# Mutating a minibinder against a family 1 glycosylhydrolase

A helix-borne tyrosine, flanked by leucines, marks the site on this family 1 glycosylhydrolase from Bacilli where a 63-residue minibinder is modelled. All structures and binding changes described here come from computational prediction, not laboratory measurement.

Target sequence: VTLHHFDTPKRLFDQGDFLNRETIEAFVSYAIFCFHEFKEVKVWSTFNEIYPVATNQYLLGVFPPGIKYDFTKIVACLHNMMVAHARVVNYFKENELPGEIGVVHSLETKYAATDAPEDKHAAFLDDALSIRFLLDATYLGYYSTETLTALDEICEANQASYHFPEEDFVELKKASTRNDYLGINHYQCHFVN

Starting binder sequence: MIEFKFGNKFYTSSEDFVEKLLELAHEFNELSDELFKKLGAKKVSLIVRRVKDYFEAKMEPEY

Predicted complex (target, then binder):
Amino acid sequence: VTLHHFDTPKRLFDQGDFLNRETIEAFVSYAIFCFHEFKEVKVWSTFNEIYPVATNQYLLGVFPPGIKYDFTKIVACLHNMMVAHARVVNYFKENELPGEIGVVHSLETKYAATDAPEDKHAAFLDDALSIRFLLDATYLGYYSTETLTALDEICEANQASYHFPEEDFVELKKASTRNDYLGINHYQCHFVN
Amino acid sequence: MIEFKFGNKFYTSSEDFVEKLLELAHEFNELSDELFKKLGAKKVSLIVRRVKDYFEAKMEPEY
Repeated sequence: VTLHHFDTPKRLFDQGDFLNRETIEAFVSYAIFCFHEFKEVKVWSTFNEIYPVATNQYLLGVFPPGIKYDFTKIVACLHNMMVAHARVVNYFKENELPGEIGVVHSLETKYAATDAPEDKHAAFLDDALSIRFLLDATYLGYYSTETLTALDEICEANQASYHFPEEDFVELKKASTRNDYLGINHYQCHFVN
Repeated sequence: MIEFKFGNKFYTSSEDFVEKLLELAHEFNELSDELFKKLGAKKVSLIVRRVKDYFEAKMEPEY
């Protein structure tokens, strides 16, 4: 069962509003309620495909030649969703709840346009935001130098910034060894339905 | 379903493990394109599961 896959109308929570730190608390409370109400469930997932949720939520206008995003909000949203995941995993494990818990991410194939170093670097930056950032949060409980360097570069280029409260890494670090599984989804026909 | 094992020995550094996951994820995305074309899959999931001292990875196509 996926806790953040209630894709029926988002009227209750506005599920993409993880900019608000109170949404983390609401998600944790909801998860705890679900764990105690649905005891027959053996496999839990906190989120399905965090990156597309955040990018879809904070899409700025679309002009040729491409899509433009609010990277300040995207980075904050990704981080806060991972903190919410970590808190739920820590509750699940510290209270010795039966079953397994994990998270599902997504990966879209990003190929450099050519073998030129600048094209390979652009692919690396895109990969860093779209998946490396989330894997670091999931399995390291902190962001590696490679990830932070990429975030700095992306934010500088886009007049964006990020700030991660230090206390969040206490929860992330604890959860980083407690995930029972990780899913990564890949689709052939993204964004065409 | 395609199954194989990885990461069952010296992945004691979490950073080495994440680098390996990234490599596997990209390799599996490339293999998934063949599954889409050849077998008509609509989605492929890479499931990475902790098994005691190592990790297992499976590709799970959905038709």

Residues named below with numbers of 100 or more belong to the target, and the rest to the binder. The tyrosine is Y139. The binder's first helix runs from it toward L107 and Y111, while its first strand pairs with a target strand through backbone hydrogen bonds to L182, I184 and H186. Each mutant is made from, and compared with, the best design so far, called the template.

1. The first mutant combines S45T and E56T. S45, on the first strand, hydrogen bonds to target N185; E56, on the second, has no lasting target contact. The pair is predicted to strengthen binding and becomes the template. T45 keeps the hydrogen bond, and T56 stays out of contact. Threonine's preference for strands may help at either position.

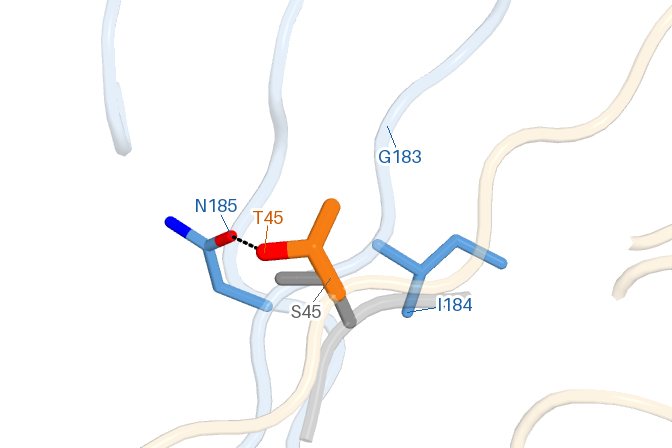
Binder mutation S45T beside target G183, I184 and N185, with the old side chain gray, the new one orange and target residues blue. These views use one predicted model apiece and draw its polar contacts as dashes; the text follows the consensus of the predictions, so the two can differ.

2. K42L and T45I alter the first strand, where K42 pairs its backbone with target Q188 and T45 bonds to N185. Binding is predicted to weaken greatly, so the template stays. Both hydrogen bonds disappear and the binder shifts. Isoleucine resembles threonine in shape but lacks the hydroxyl, a plausible cause, although L42 may contribute.

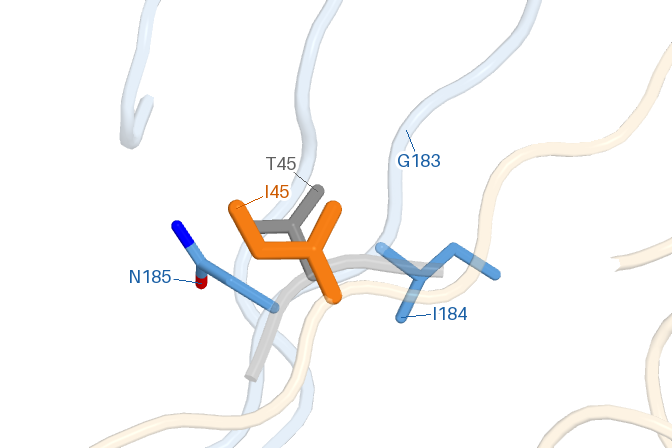
T45I beside target G183, I184 and N185.

3. F36T replaces a helix residue resting on target H186, Y187 and Q188, while L46Y replaces a strand residue resting on I184. This mutant is predicted to weaken binding and is dropped. T36 reaches only Q188, and Y46 keeps its backbone bond but loses its packing. Less nonpolar contact at both positions probably explains the decline.

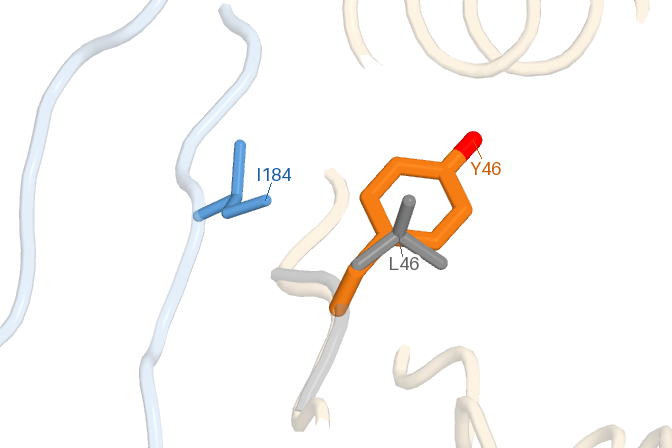
L46Y beside target I184.

4. Next come L22I and V44T. In the helix, L22 touches target I131, R132 and L135; in the strand, V44 pairs with H186. Together they are predicted to strengthen binding, and both enter the template. I22 packs only against R132, and T44 preserves the pairing. Binder H26 gains a hydrogen bond to T109, and N29 bonds to the backbone of L107 and T109, suggesting that the helix settles better.

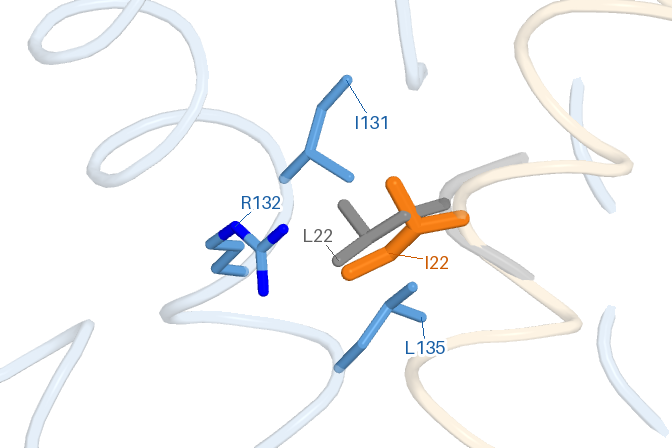
L22I beside target I131, R132 and L135.

5. F17L changes the helix residue lying against target Y139, and L46I the strand residue against I184. A large weakening of binding is predicted, and neither is kept. Both new residues retain their partners, but the hydrogen bonds just gained by H26 and N29 vanish. Leucine may be a poor substitute for a flat ring against tyrosine.

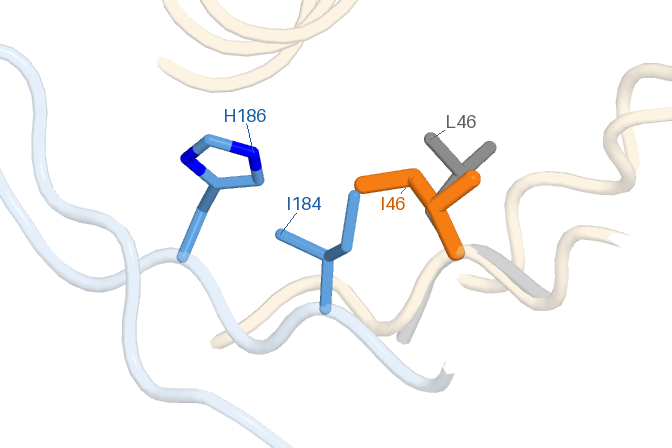
L46I beside target I184 and H186.

6. S14D and N29R both lie in the helix. S14 only grazes target Y139 and L140, whereas N29 hydrogen bonds to H186 and the backbone of L107 and T109. The mutant is predicted to strengthen binding and takes over as template. R29 keeps the T109 bond and lies along L107, Y111 and H186. Binder F28 now meets L107, and D33 bonds to Y111. Arginine's reach seems to suit this surface, though D14, just brushing target K173, could add electrostatic attraction.

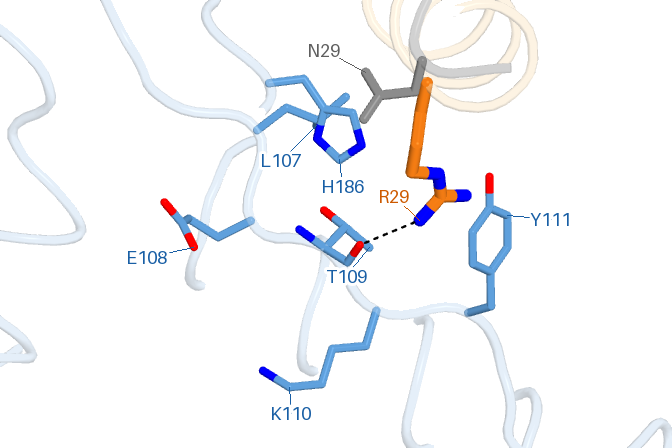
N29R beside target L107, E108, T109, K110, Y111 and H186.

7. A25I and D33E enlarge two helix residues. A25 touches target L107, and D33 hydrogen bonds to Y111 and H186. Predicted binding is essentially unchanged, and the template is retained. I25 additionally reaches I184, but E33 loses Y111 and binder H26 loses its bond to D127. Gains and losses may cancel.

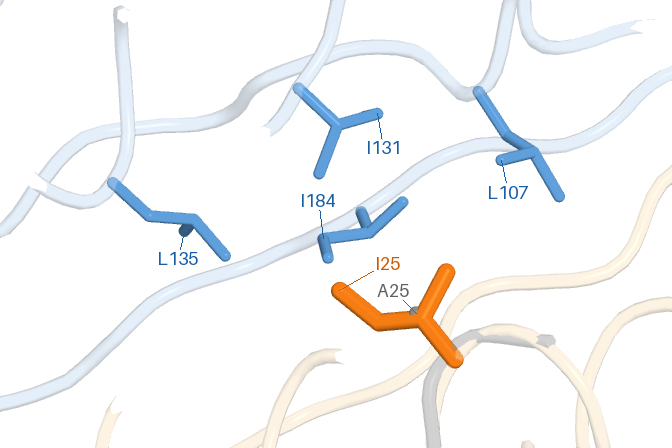
A25I beside target L107, I131, L135 and I184.

8. F17L returns with R29N, changing the ring on target Y139 and the arginine spanning L107, Y111 and H186. The combination is predicted to weaken binding sharply and is discarded. L17 still touches Y139, but the contacts of F28 with L107 and D33 with Y111 go. Reversing position 29 probably costs something, yet earlier templates carried asparagine, and both F17L mutants fall steeply, which casts suspicion on the leucine.

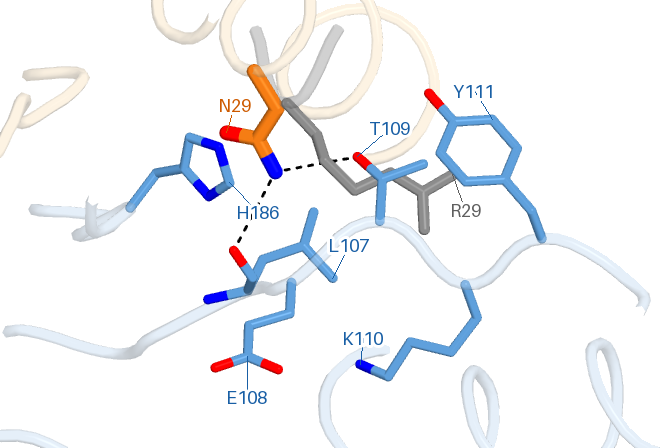
R29N beside target L107, E108, T109, K110, Y111 and H186.

9. E30I replaces a helix residue that skims target Y111, and K42S changes the strand residue paired with Q188. The prediction is weaker binding, so the template stands. Both contacts persist as before, leaving the decline unexplained by the interface.

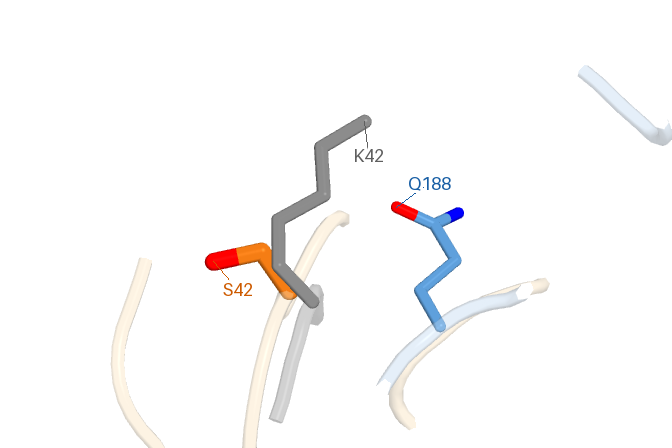
K42S beside target Q188.

10. In the helix, F17M alters the partner of target Y139, and S32N a residue only lightly touching H186. Binding is predicted to weaken substantially, and the mutant is set aside. The new residues keep those contacts, but binder L21 leaves L135 and F28 leaves L107 and H186. A third steep fall without F17 suggests that its ring helps seat the helix, although it is never changed alone.

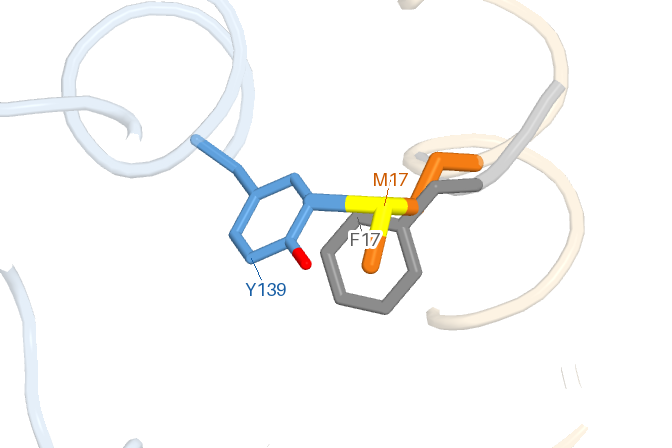
F17M beside target Y139.

11. L21R and E30L modify the helix where L21 nestles against target L135 and Y139 and E30 skims Y111. They are predicted to weaken binding severely and are not carried forward. R21 forms a salt bridge with D127 but leaves Y139 and approaches the positive R132; L30 makes no stable contact. The salt bridge apparently cannot repay placing a charge in a nonpolar patch beside a like charge.

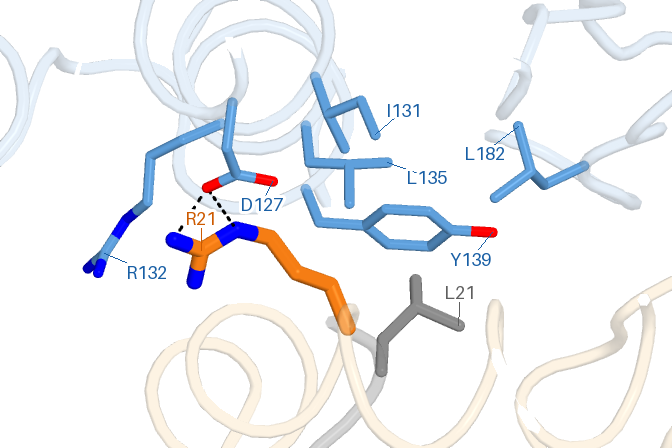
L21R beside target D127, I131, R132, L135, Y139 and L182.

12. T45E and L46I change neighboring strand residues that contact target N185 and I184, respectively. Much weaker binding is predicted, leaving the template in place. I46 maintains its contacts, but E45 loses the hydrogen bond, and binder F28 and R29 come off L107. Glutamate is polar but perhaps too long to replace the hydroxyl.

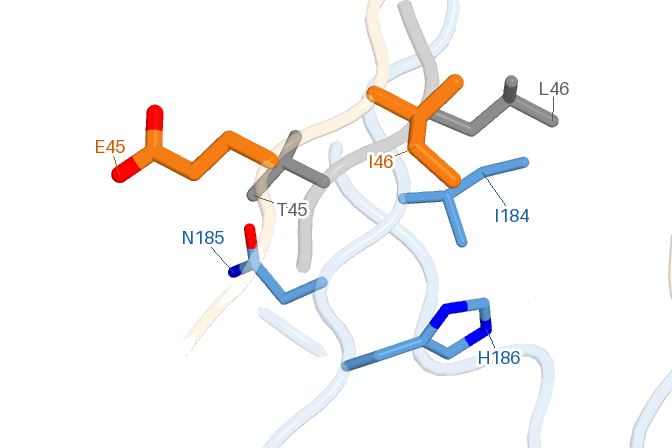
L46I and T45E beside target I184, N185 and H186.

13. H26Y, at the helix residue hydrogen bonded to target D127, accompanies L46I, again facing I184. The pair is predicted to weaken binding and is not adopted. Both residues keep their contacts, while packing of E15 on Y142 and D33 on Y111 is lost. The cause is unclear, but this milder decline suggests that L46I alone does not explain the steep falls of mutants 5 and 12.

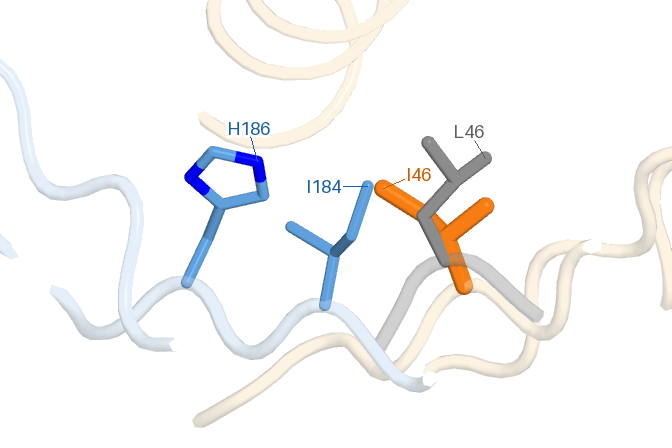
L46I beside target I184 and H186.

14. K43L and T45L put leucines in the strand, where K43 lies along target N185 and Y187 and T45 bonds to N185. This is predicted to weaken binding markedly, and the template holds. L43 loses steady contact, and L45 touches G183 and N185 without hydrogen bonding. Every mutant lacking a hydroxyl at 45 fares badly, supporting a role for that bond, though each carries a second mutation.

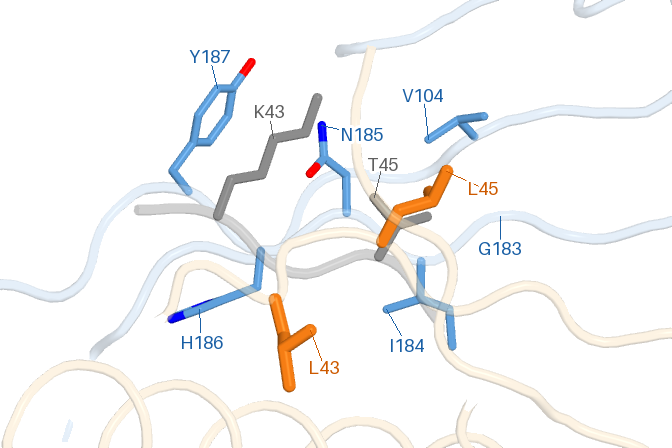
T45L and K43L beside target V104, G183, I184, N185, H186 and Y187.

15. D33V and F36Y alter the helix where D33 bonds to target Y111 and H186 and F36 covers H186, Y187 and Q188. They are predicted to weaken binding and are left out. V33 cannot form side-chain hydrogen bonds, and Y36, like T36 earlier, packs only against Q188. Either loss could account for the result.

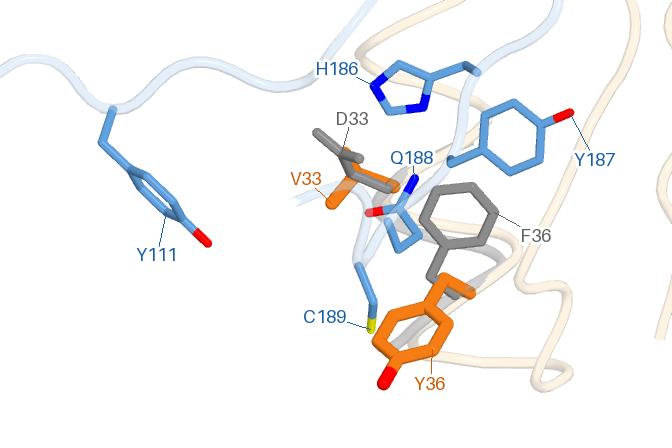
F36Y and D33V beside target Y111, H186, Y187, Q188 and C189.

Mutant 6 is the best design overall, carrying S14D, L22I, N29R, V44T, S45T and E56T. It has a confidently modelled interface and is predicted to bind far more strongly than the starting design.

Final binder sequence: MIEFKFGNKFYTSDEDFVEKLIELAHEFRELSDELFKKLGAKKTTLIVRRVKDYFTAKMEPEY

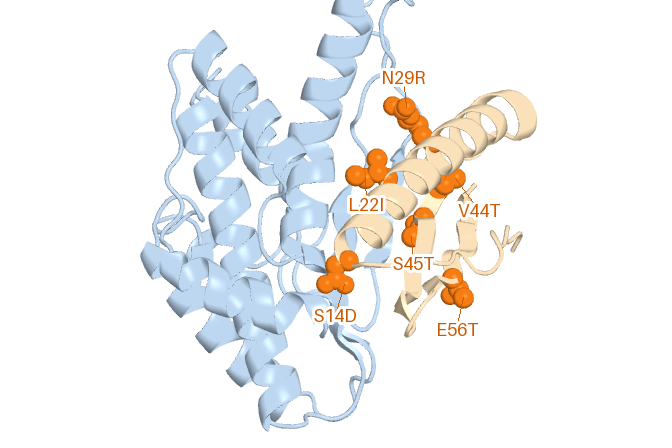
The final complex, with the target pale blue, the binder pale orange and side chains that differ from the start shown as orange spheres.

Because the mutations come in pairs, preferences at single positions remain inferences. The predictions favor a binder strand paired with the target from L182 to Q188, with a small hydroxyl side chain, preferably threonine, at 45 for N185, leucine at 46 for I184, and lysines retained at 42 and 43. On the helix, they favor phenylalanine at 17 and leucine at 21 for the Y139 and L135 patch, and phenylalanine at 36 over H186 to Q188. Toward L107, T109 and Y111, they favor a long arginine at 29, with a hydrogen-bonding acidic residue at 33. They disfavor replacing either phenylalanine, placing a positive charge at 21 near target R132, and trading the interface's hydrogen-bonding side chains for purely nonpolar ones.